Arginine dominates this site. Two arginines sit one helical turn apart on the target, each able to form salt bridges, hydrogen bonds and flat packing contacts, and much of any binder's work here is to give them suitable partners. The target was UPF0213 protein VNG_2274C, and the binder was an antibody Fv, a heavy and a light variable domain. Every structure and outcome described here was computed: a model's prediction of the complex, not a laboratory assay, decided how each design fared. Residues are numbered sequentially along each chain.

The target sequence was: MHHVYVIECSDGTYYTGYTTDVQRRVAEHNAGDGAKYTRGRTPVTLRHTESFDSKSEAMRREYRIKQLSRAQKEALF

The starting antibody, heavy then light, was: VH: QVQLVESGGGLVKPGGSLRLSCVSSGFTISKSEISWVRQAPGGGLEWVANIYVKIGFSYYVDSVKGRFTSSRDNTKNSLFLQLNSLRAEDTGIYYCTRSYGDDFNWGQGTLVTVSS VL: DVVLTQSPLSLPVILGQPASISCRSSQSFVLGDGDAFLNWFQQRPGQSPRRLIYKASELDSGVPERFSGSGSGTDFTLEISRVEAEDVGIYYCMQELVELYTFGQGTKVEIK

Predicted complex (target, then binder):
């Protein structure tokens, strides 16, 4: 199963990512082993997930969510 | 079996309005990307609108922004495209399409003719 | 906006011979592990389009194996290994990544 997720960082900004295990990935972010962007912006809080049977569709969705404005991302929540 | 059926096309004068319908079956509309694509007479295909059903947000091609508005009726598994302030260049066959996972489907199209 | 340029725009073909259509894009559709979000559609006379190829090279369900797609980055090709009479129509490439999605101009395939 493939997942796209949006987390809220400690500074109130959002980060969109891809993973096969959302709980593990959020824990990686909070341990400082996640993305460069989220280092120094912990703790992070999970705000949105979407699940797909296909990795390529999850990655396409991740790309498209990254194009959304802040207000449009918040409408996903 | 996935089906998409468009209706609501017709002949209208410039400045007039039409409401197109896309009635669908065989899928959950909120899990799909639904879009409108049009084709001018003798012309190519143009992507007109992409509908993010869950968040109520739609992208539109610049030439129709402010004139075309999408809406939905989830109880009837239907999407609508309201065409306002129609121009001659809006003439064409309007298709609804569905994208979900690796699936992509087209309706049969509905003809919109804008002529004085 | 992403521009897709097809060549040729008109392609007379001979039954049983191969045919090839090119699509070039103004920007890449390759993400992550190399998947490209480039589709090929066929529109027979008087019909709705149907998809032949997705992700540049994947054959859609029910599409004959004589159709194939290739390419990555900005250059893509649709091939018909042996043209049949039913292959007459207009072929479009389309990118399904950057909003709004865009089509190529179309290539008209006719039997010579």

The two arginines are R60 and R64. Around them lie the helix residues S56, E57, M59, R61 and Y63, the strand residue E50, the loop residues D53 and L68, and A75 and L76 near the C-terminus. In the starting model, heavy E33 formed salt bridges with R60 and R64, light E96 paired with R60, and light E99 paired with R64. Heavy I55 and F57 covered the C-terminal end, while light L31 lay against M59 and Y63. This design was the first baseline.

The first round made the light-chain mutation E99Q, in CDR-L3. E99 had held a salt bridge with target R64. Taken on its own, E99Q appeared to disfavor binding, by prediction, and the baseline stayed as it was. The model gave no reliable placement for Q99, so there were no new contacts to read. A plausible reason is charge: glutamine is close to glutamate in size but neutral, so it could not replace the salt bridge.

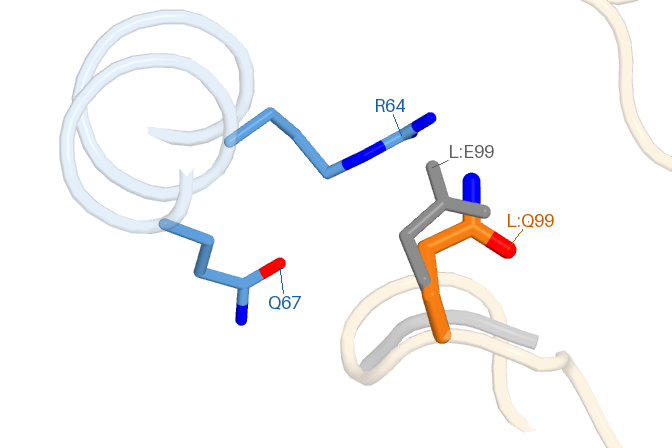
Light E99Q, with the old side chain in gray, the new one in orange, and target residues R64 and Q67 in blue. Here and below, any dashes link polar atoms that lie close in one sampled model; the discussion ignores those that don't recur across predictions.

The second round tested light F37W in CDR-L1, where F37 packed against target S56 and R60. Predicted binding after F37W was on par with that of the baseline, which was kept. W37 packed against the same two residues. Both side chains are large and aromatic, which probably explains why the exchange made so little difference.

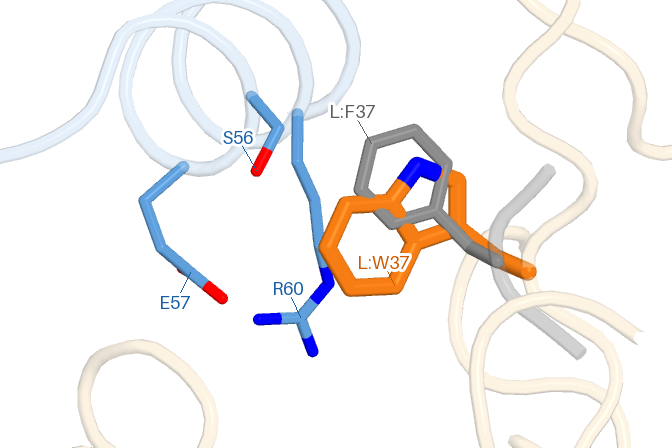
Light F37W beside target residues S56, E57 and R60.

The third round changed light L100 to glutamate, L100E, in CDR-L3. L100 had no steady contact with the target. For the binder carrying L100E, the association with the target was predicted to be favored over the baseline, and the mutation was carried forward. E100 made no steady contact either, but the modelled pose shifted. Heavy F57 now packed on A75 and L76, and heavy I55 moved from those residues to E50, while heavy Y52 lost its packing on R64 but kept its hydrogen bond there. The contacts do not show how E100 itself helped.

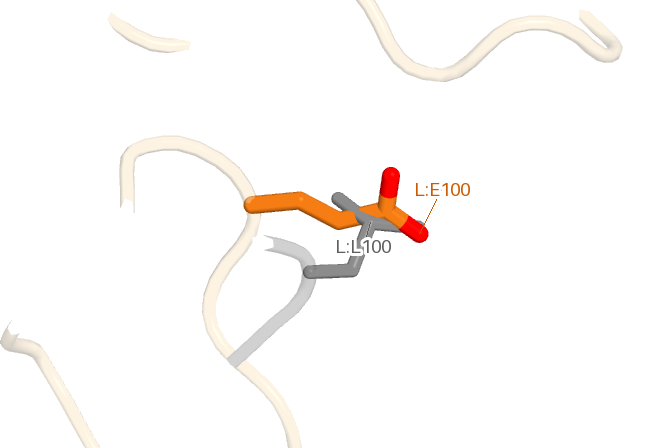
Light L100E, with no target residue close enough to be drawn.

The fourth round made the heavy-chain mutation K54N in CDR-H2, at a position with no steady target contact. Taken on its own, K54N appeared to be binding-neutral in the prediction, and the baseline was unchanged. N54 also lacked a steady contact. With no partner before or after, the loss of a positive charge here seems to have mattered little.

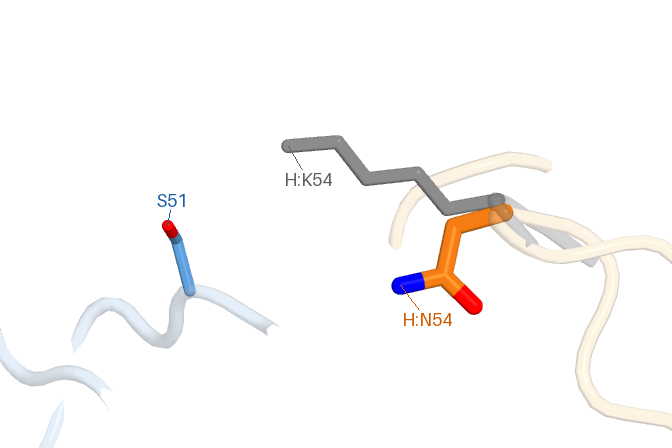
Heavy K54N, with target residue S51 nearby.

The fifth round joined heavy Y59W, in CDR-H2, with light F37N. Y59 had only light contact with target R61, L68 and L76, while F37 packed on R60. Predicted binding after the pair was far worse than that of the baseline, which was retained. Neither new side chain was placed with confidence. Asparagine is small and polar and could not replace phenylalanine's aromatic face over R60, which may have contributed, but the pair was not separated, so the share due to Y59W is unknown.

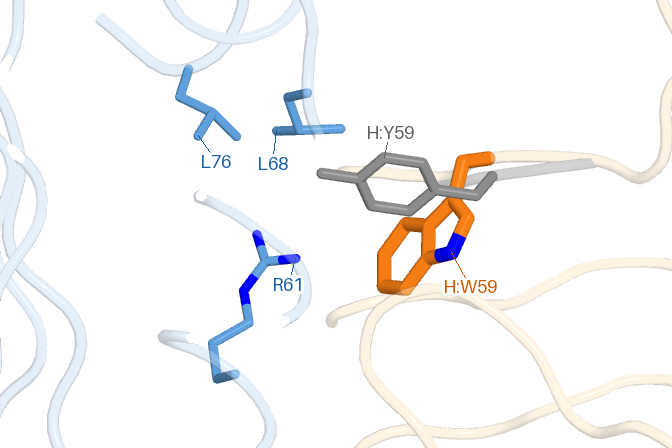
Heavy Y59W, laid onto the earlier design's pose, with target residues R61, L68 and L76.

The sixth round combined four mutations: heavy Y52K, S99T and Y100H, and light L31I. Y52 packed on target R61 and hydrogen-bonded to R64, S99 made slight contact with R60, Y100 hydrogen-bonded to D53, and L31 packed on M59 and Y63. For the binder carrying all four, the association with the target was predicted to be strongly disfavored relative to the baseline, which stayed in place. No reliable interface remained to compare. Y52K put a positive charge beside two arginines, where repulsion would be expected, though the round cannot show which mutation did the damage.

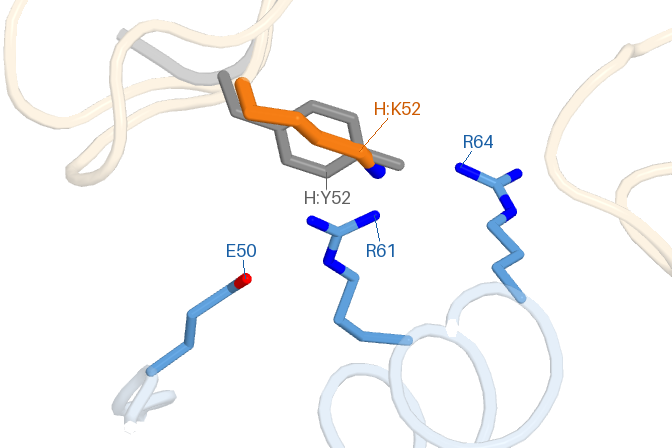
Heavy Y52K, laid onto the earlier design's pose, with target residues E50, R61 and R64.

The seventh round also made four changes: heavy Y100L, and light V98L, E99Q and Y101T. Y100 hydrogen-bonded to target D53, the backbone of V98 hydrogen-bonded to R64, E99 formed its salt bridge with R64, and Y101 touched R64 only lightly. Taken together, the four appeared to favor binding, by prediction, and became the new baseline. L100 in the heavy chain had no steady contact. L98 kept the backbone hydrogen bond and also packed on Y63, Q99 packed on R64, and T101 still made only slight contact. The larger nonpolar side chain of L98 may have helped by covering Y63, but credit cannot be divided among the four. E99Q, which had fared poorly alone, was evidently tolerated in this company.

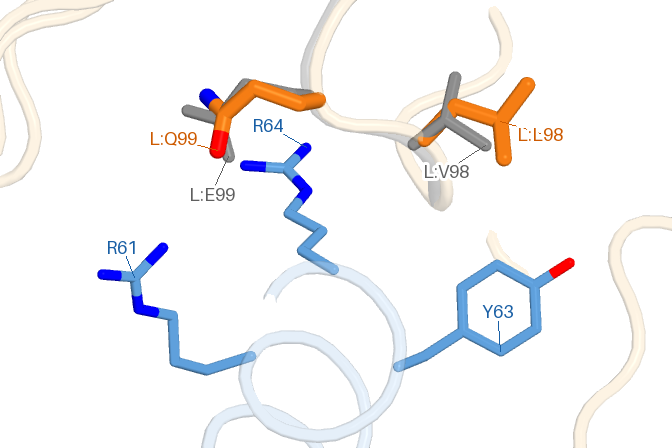
Light V98L and E99Q beside target residues R61, Y63 and R64.

The eighth round paired heavy G101Y, in CDR-H3, with light L31D. G101 made slight contact with target E57, and L31 packed on M59 and Y63. Predicted binding after the two mutations was worse than that of the baseline, which was not replaced. Y101 packed on S56 and E57, and its backbone hydrogen-bonded to E57, but D31 made only slight contact with M59, R60 and Y63. The likeliest weakness is D31, a charged side chain in place of a greasy one beside M59, though the two mutations were not tested apart.

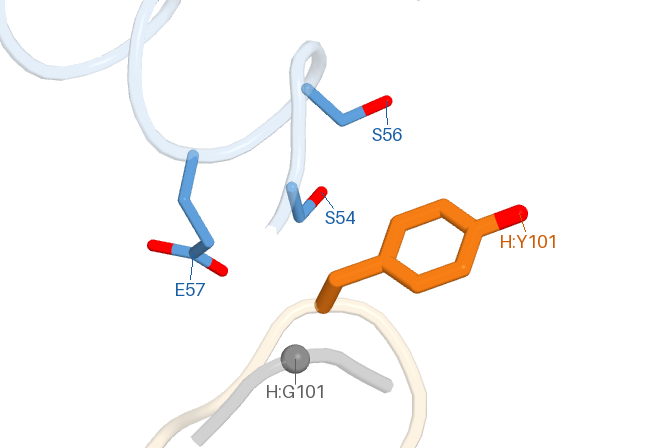
Heavy G101Y, with the old binder laid onto the new pose, and target residues S54, S56 and E57.

The ninth round changed two CDR-L1 residues, light D35H and F37K. D35 hydrogen-bonded to target S56, and F37 packed on R60. For the binder carrying both, the association with the target was predicted to be strongly disfavored relative to the baseline, which was kept. Neither new residue had a dependable position. Lysine at 37 would bring a positive charge toward R60 and remove the aromatic ring, a probable handicap, but the effect of D35H cannot be separated from it.

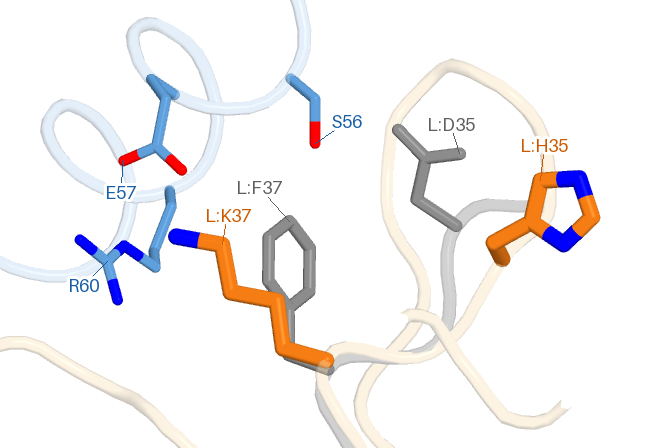
Light F37K and D35H, laid onto the earlier design's pose, with target residues S56, E57 and R60.

The tenth round brought together heavy I55V and F57Y with light E96L and L98F. I55 made light contact with target E50, R61 and L76, and F57 packed on A75 and L76. E96 formed a salt bridge with R60 and backbone hydrogen bonds to R60 and R64, while L98 packed on Y63 and hydrogen-bonded to R64 through its backbone. Taken together, these mutations appeared to disfavor binding strongly, by prediction, and the baseline was unchanged. The model offered no trustworthy contacts for any of them. E96L removed a negative charge facing R60, one possible cause among four.

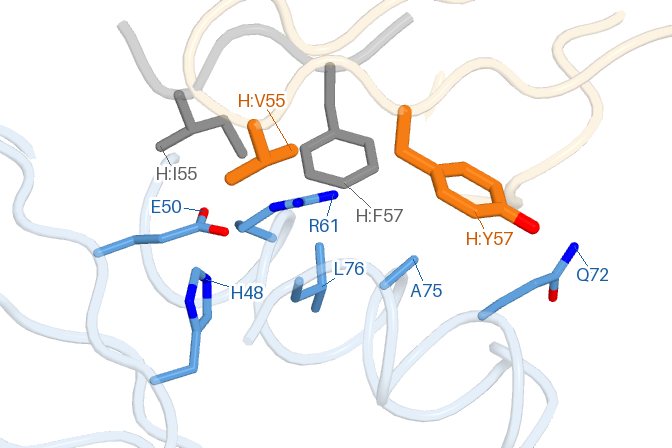
Heavy F57Y and I55V, with target residues H48, E50, R61, Q72, A75 and L76.

The eleventh round tested heavy I55T alone, at the position that lightly touched target E50, R61 and L76. Predicted binding after I55T was worse than that of the baseline, which remained. T55 made slight contact with H48 and L76. Nearby, heavy F57 gained packing on Q72, and heavy Y52 gave up its hydrogen bond to R64 for packing and a hydrogen bond at E50. Threonine is smaller and more polar than isoleucine, so it probably covered this nonpolar edge less well.

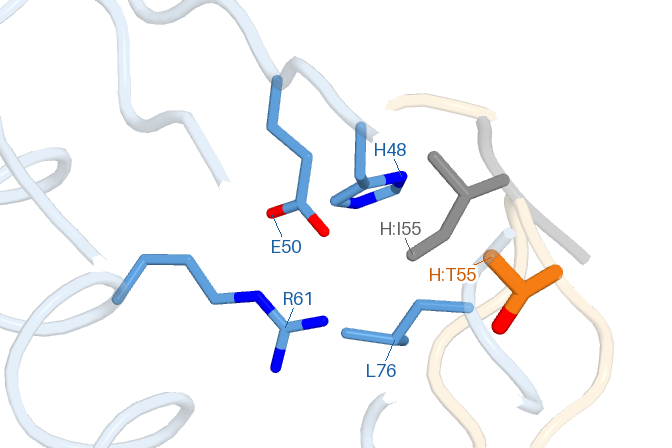
Heavy I55T beside target residues H48, E50, R61 and L76.

The twelfth round returned to light F37, which packed on target R60, with the single mutation F37T. For the binder carrying F37T, the association with the target was predicted to be strongly disfavored relative to the baseline, which was retained. T37 could not be placed with confidence. Threonine is small and has no aromatic ring, so it likely left R60 without its packing partner.

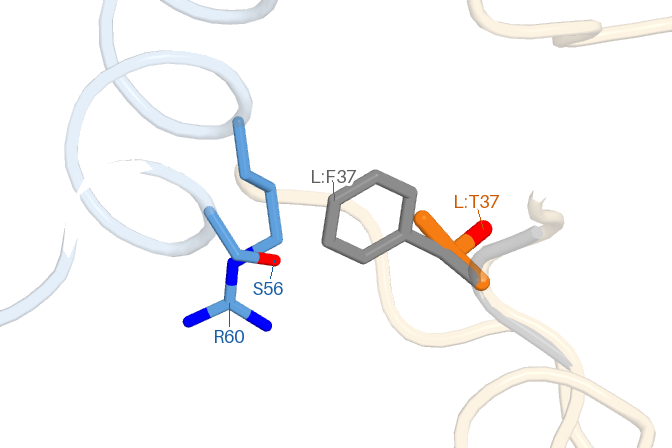
Light F37T, laid onto the earlier design's pose, with target residues S56 and R60.

The thirteenth round combined heavy G101I with light T101L. G101 made slight contact with target E57, and T101 did the same with R64. Taken together, the two appeared to favor binding, by prediction, and were carried forward as the new baseline. I101 packed on S56, E57 and R60, and its backbone hydrogen-bonded to E57. Heavy L100 now packed on E57, and the backbone of heavy S99 hydrogen-bonded to R60. Light L101 still touched R64 only lightly. The new contacts gathered around heavy I101, whose side chain offered bulk that glycine lacks, but T101L was never tested separately.

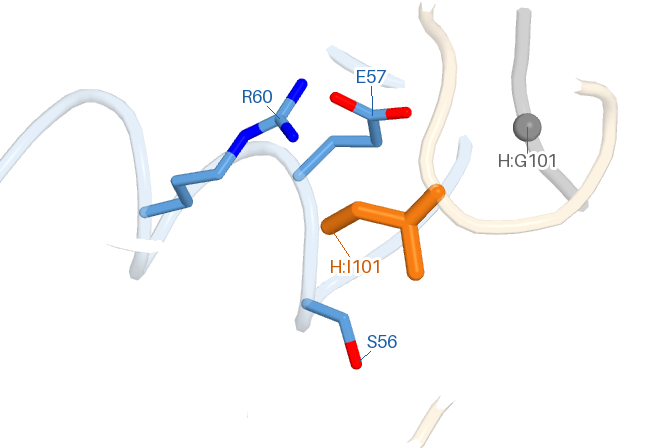
Heavy G101I, with the old binder laid onto the new pose, and target residues S56, E57 and R60.

The fourteenth round made the light-chain mutation E96N. E96 formed a salt bridge with target R60, and its backbone hydrogen-bonded to R60 and R64. Predicted binding after E96N was better than that of the baseline, so N96 was carried forward. The backbone hydrogen bonds survived, but the salt bridge was gone, as were hydrogen bonds from light D35 and K55 to S56. Heavy K31 gained a salt bridge with D53. That new pairing of opposite charges may have helped, although the contacts do not fully explain the gain.

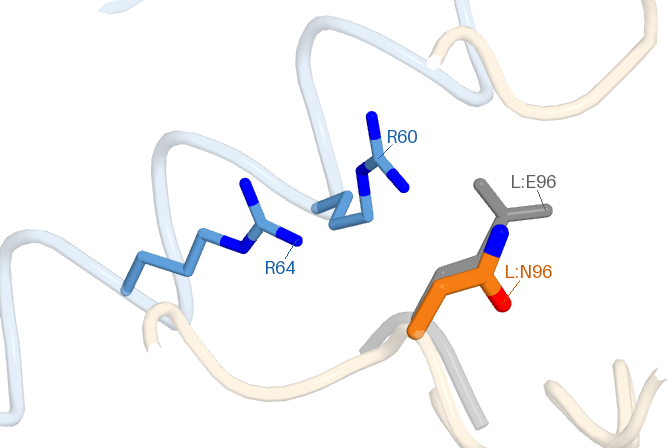
Light E96N beside target residues R60 and R64.

The fifteenth round joined heavy E33I and Y52Q with light L31K and N96D. E33 formed salt bridges with target R60 and R64 despite lying near the like-charged E57. Y52 packed on R61 and hydrogen-bonded to R64, L31 packed on M59 and Y63, and the backbone of N96 hydrogen-bonded to R60 and R64. For the binder carrying all four, the association with the target was predicted to be strongly disfavored relative to the baseline, which stood. None of the new side chains had a reliable position. E33I gave up the negative charge that faced both arginines, a likely contributor, but the four were not separated.

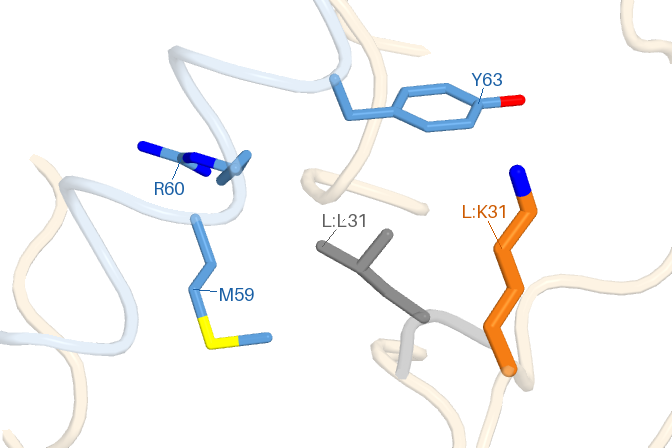
Light L31K, laid onto the earlier design's pose, with target residues M59, R60 and Y63.

The best design was therefore the one from the fourteenth round, carrying heavy Y100L and G101I and light E96N, V98L, E99Q, L100E and Y101L. It was predicted to bind far better than the starting antibody.

The final sequence was: VH: QVQLVESGGGLVKPGGSLRLSCVSSGFTISKSEISWVRQAPGGGLEWVANIYVKIGFSYYVDSVKGRFTSSRDNTKNSLFLQLNSLRAEDTGIYYCTRSLIDDFNWGQGTLVTVSS VL: DVVLTQSPLSLPVILGQPASISCRSSQSFVLGDGDAFLNWFQQRPGQSPRRLIYKASELDSGVPERFSGSGSGTDFTLEISRVEAEDVGIYYCMQNLLQELTFGQGTKVEIK

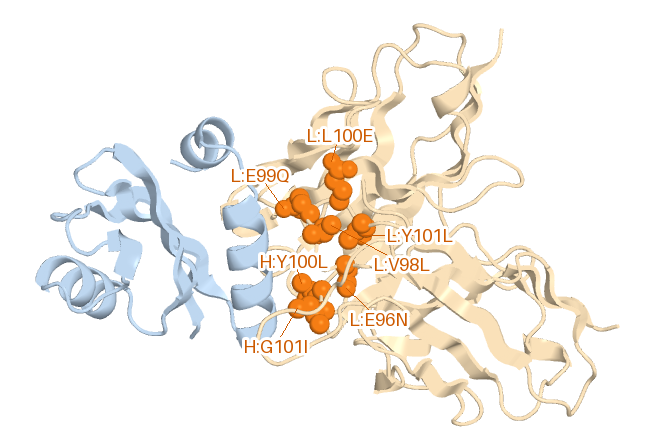
The whole final complex, with the target in pale blue, the binder in pale orange, and side chains that differ from the start shown as orange spheres.

The predictions favor a binder that meets this target's arginines with a mixture of charge, aromatic surface and backbone hydrogen bonds. The clearest lesson is at light 37, which wants a large aromatic side chain against R60: tryptophan matched phenylalanine, threonine alone was strongly disfavored, and asparagine and lysine appeared only in pairs that failed. Heavy 55 favors a nonpolar side chain larger and greasier than threonine; valine there was tried only within a failed group.

Other positions call for more caution. Heavy E33 is worth keeping for its salt bridges with R60 and R64, and heavy Y52 for its contacts with R61 and R64, since the groups that replaced them fared badly. Light L31 suits M59 and Y63, and every group that changed it lost ground. Heavy F57 covers A75 and L76, and its one replacement, tyrosine, came in a failed group. Heavy 101 seems to welcome a bulky nonpolar residue near S56 and E57, and light 98 a leucine against Y63, though both gains came in company.

Negative charge near the arginines is useful but not needed everywhere. At light 96, asparagine was favored over glutamate while the backbone hydrogen bonds held. At light 99, glutamine was disfavored alone yet accepted within a successful group, so context matters. What the predictions advise against is small or polar replacements at the packing positions, added positive charge beside R60, R61 and R64, and changing several contact residues at once.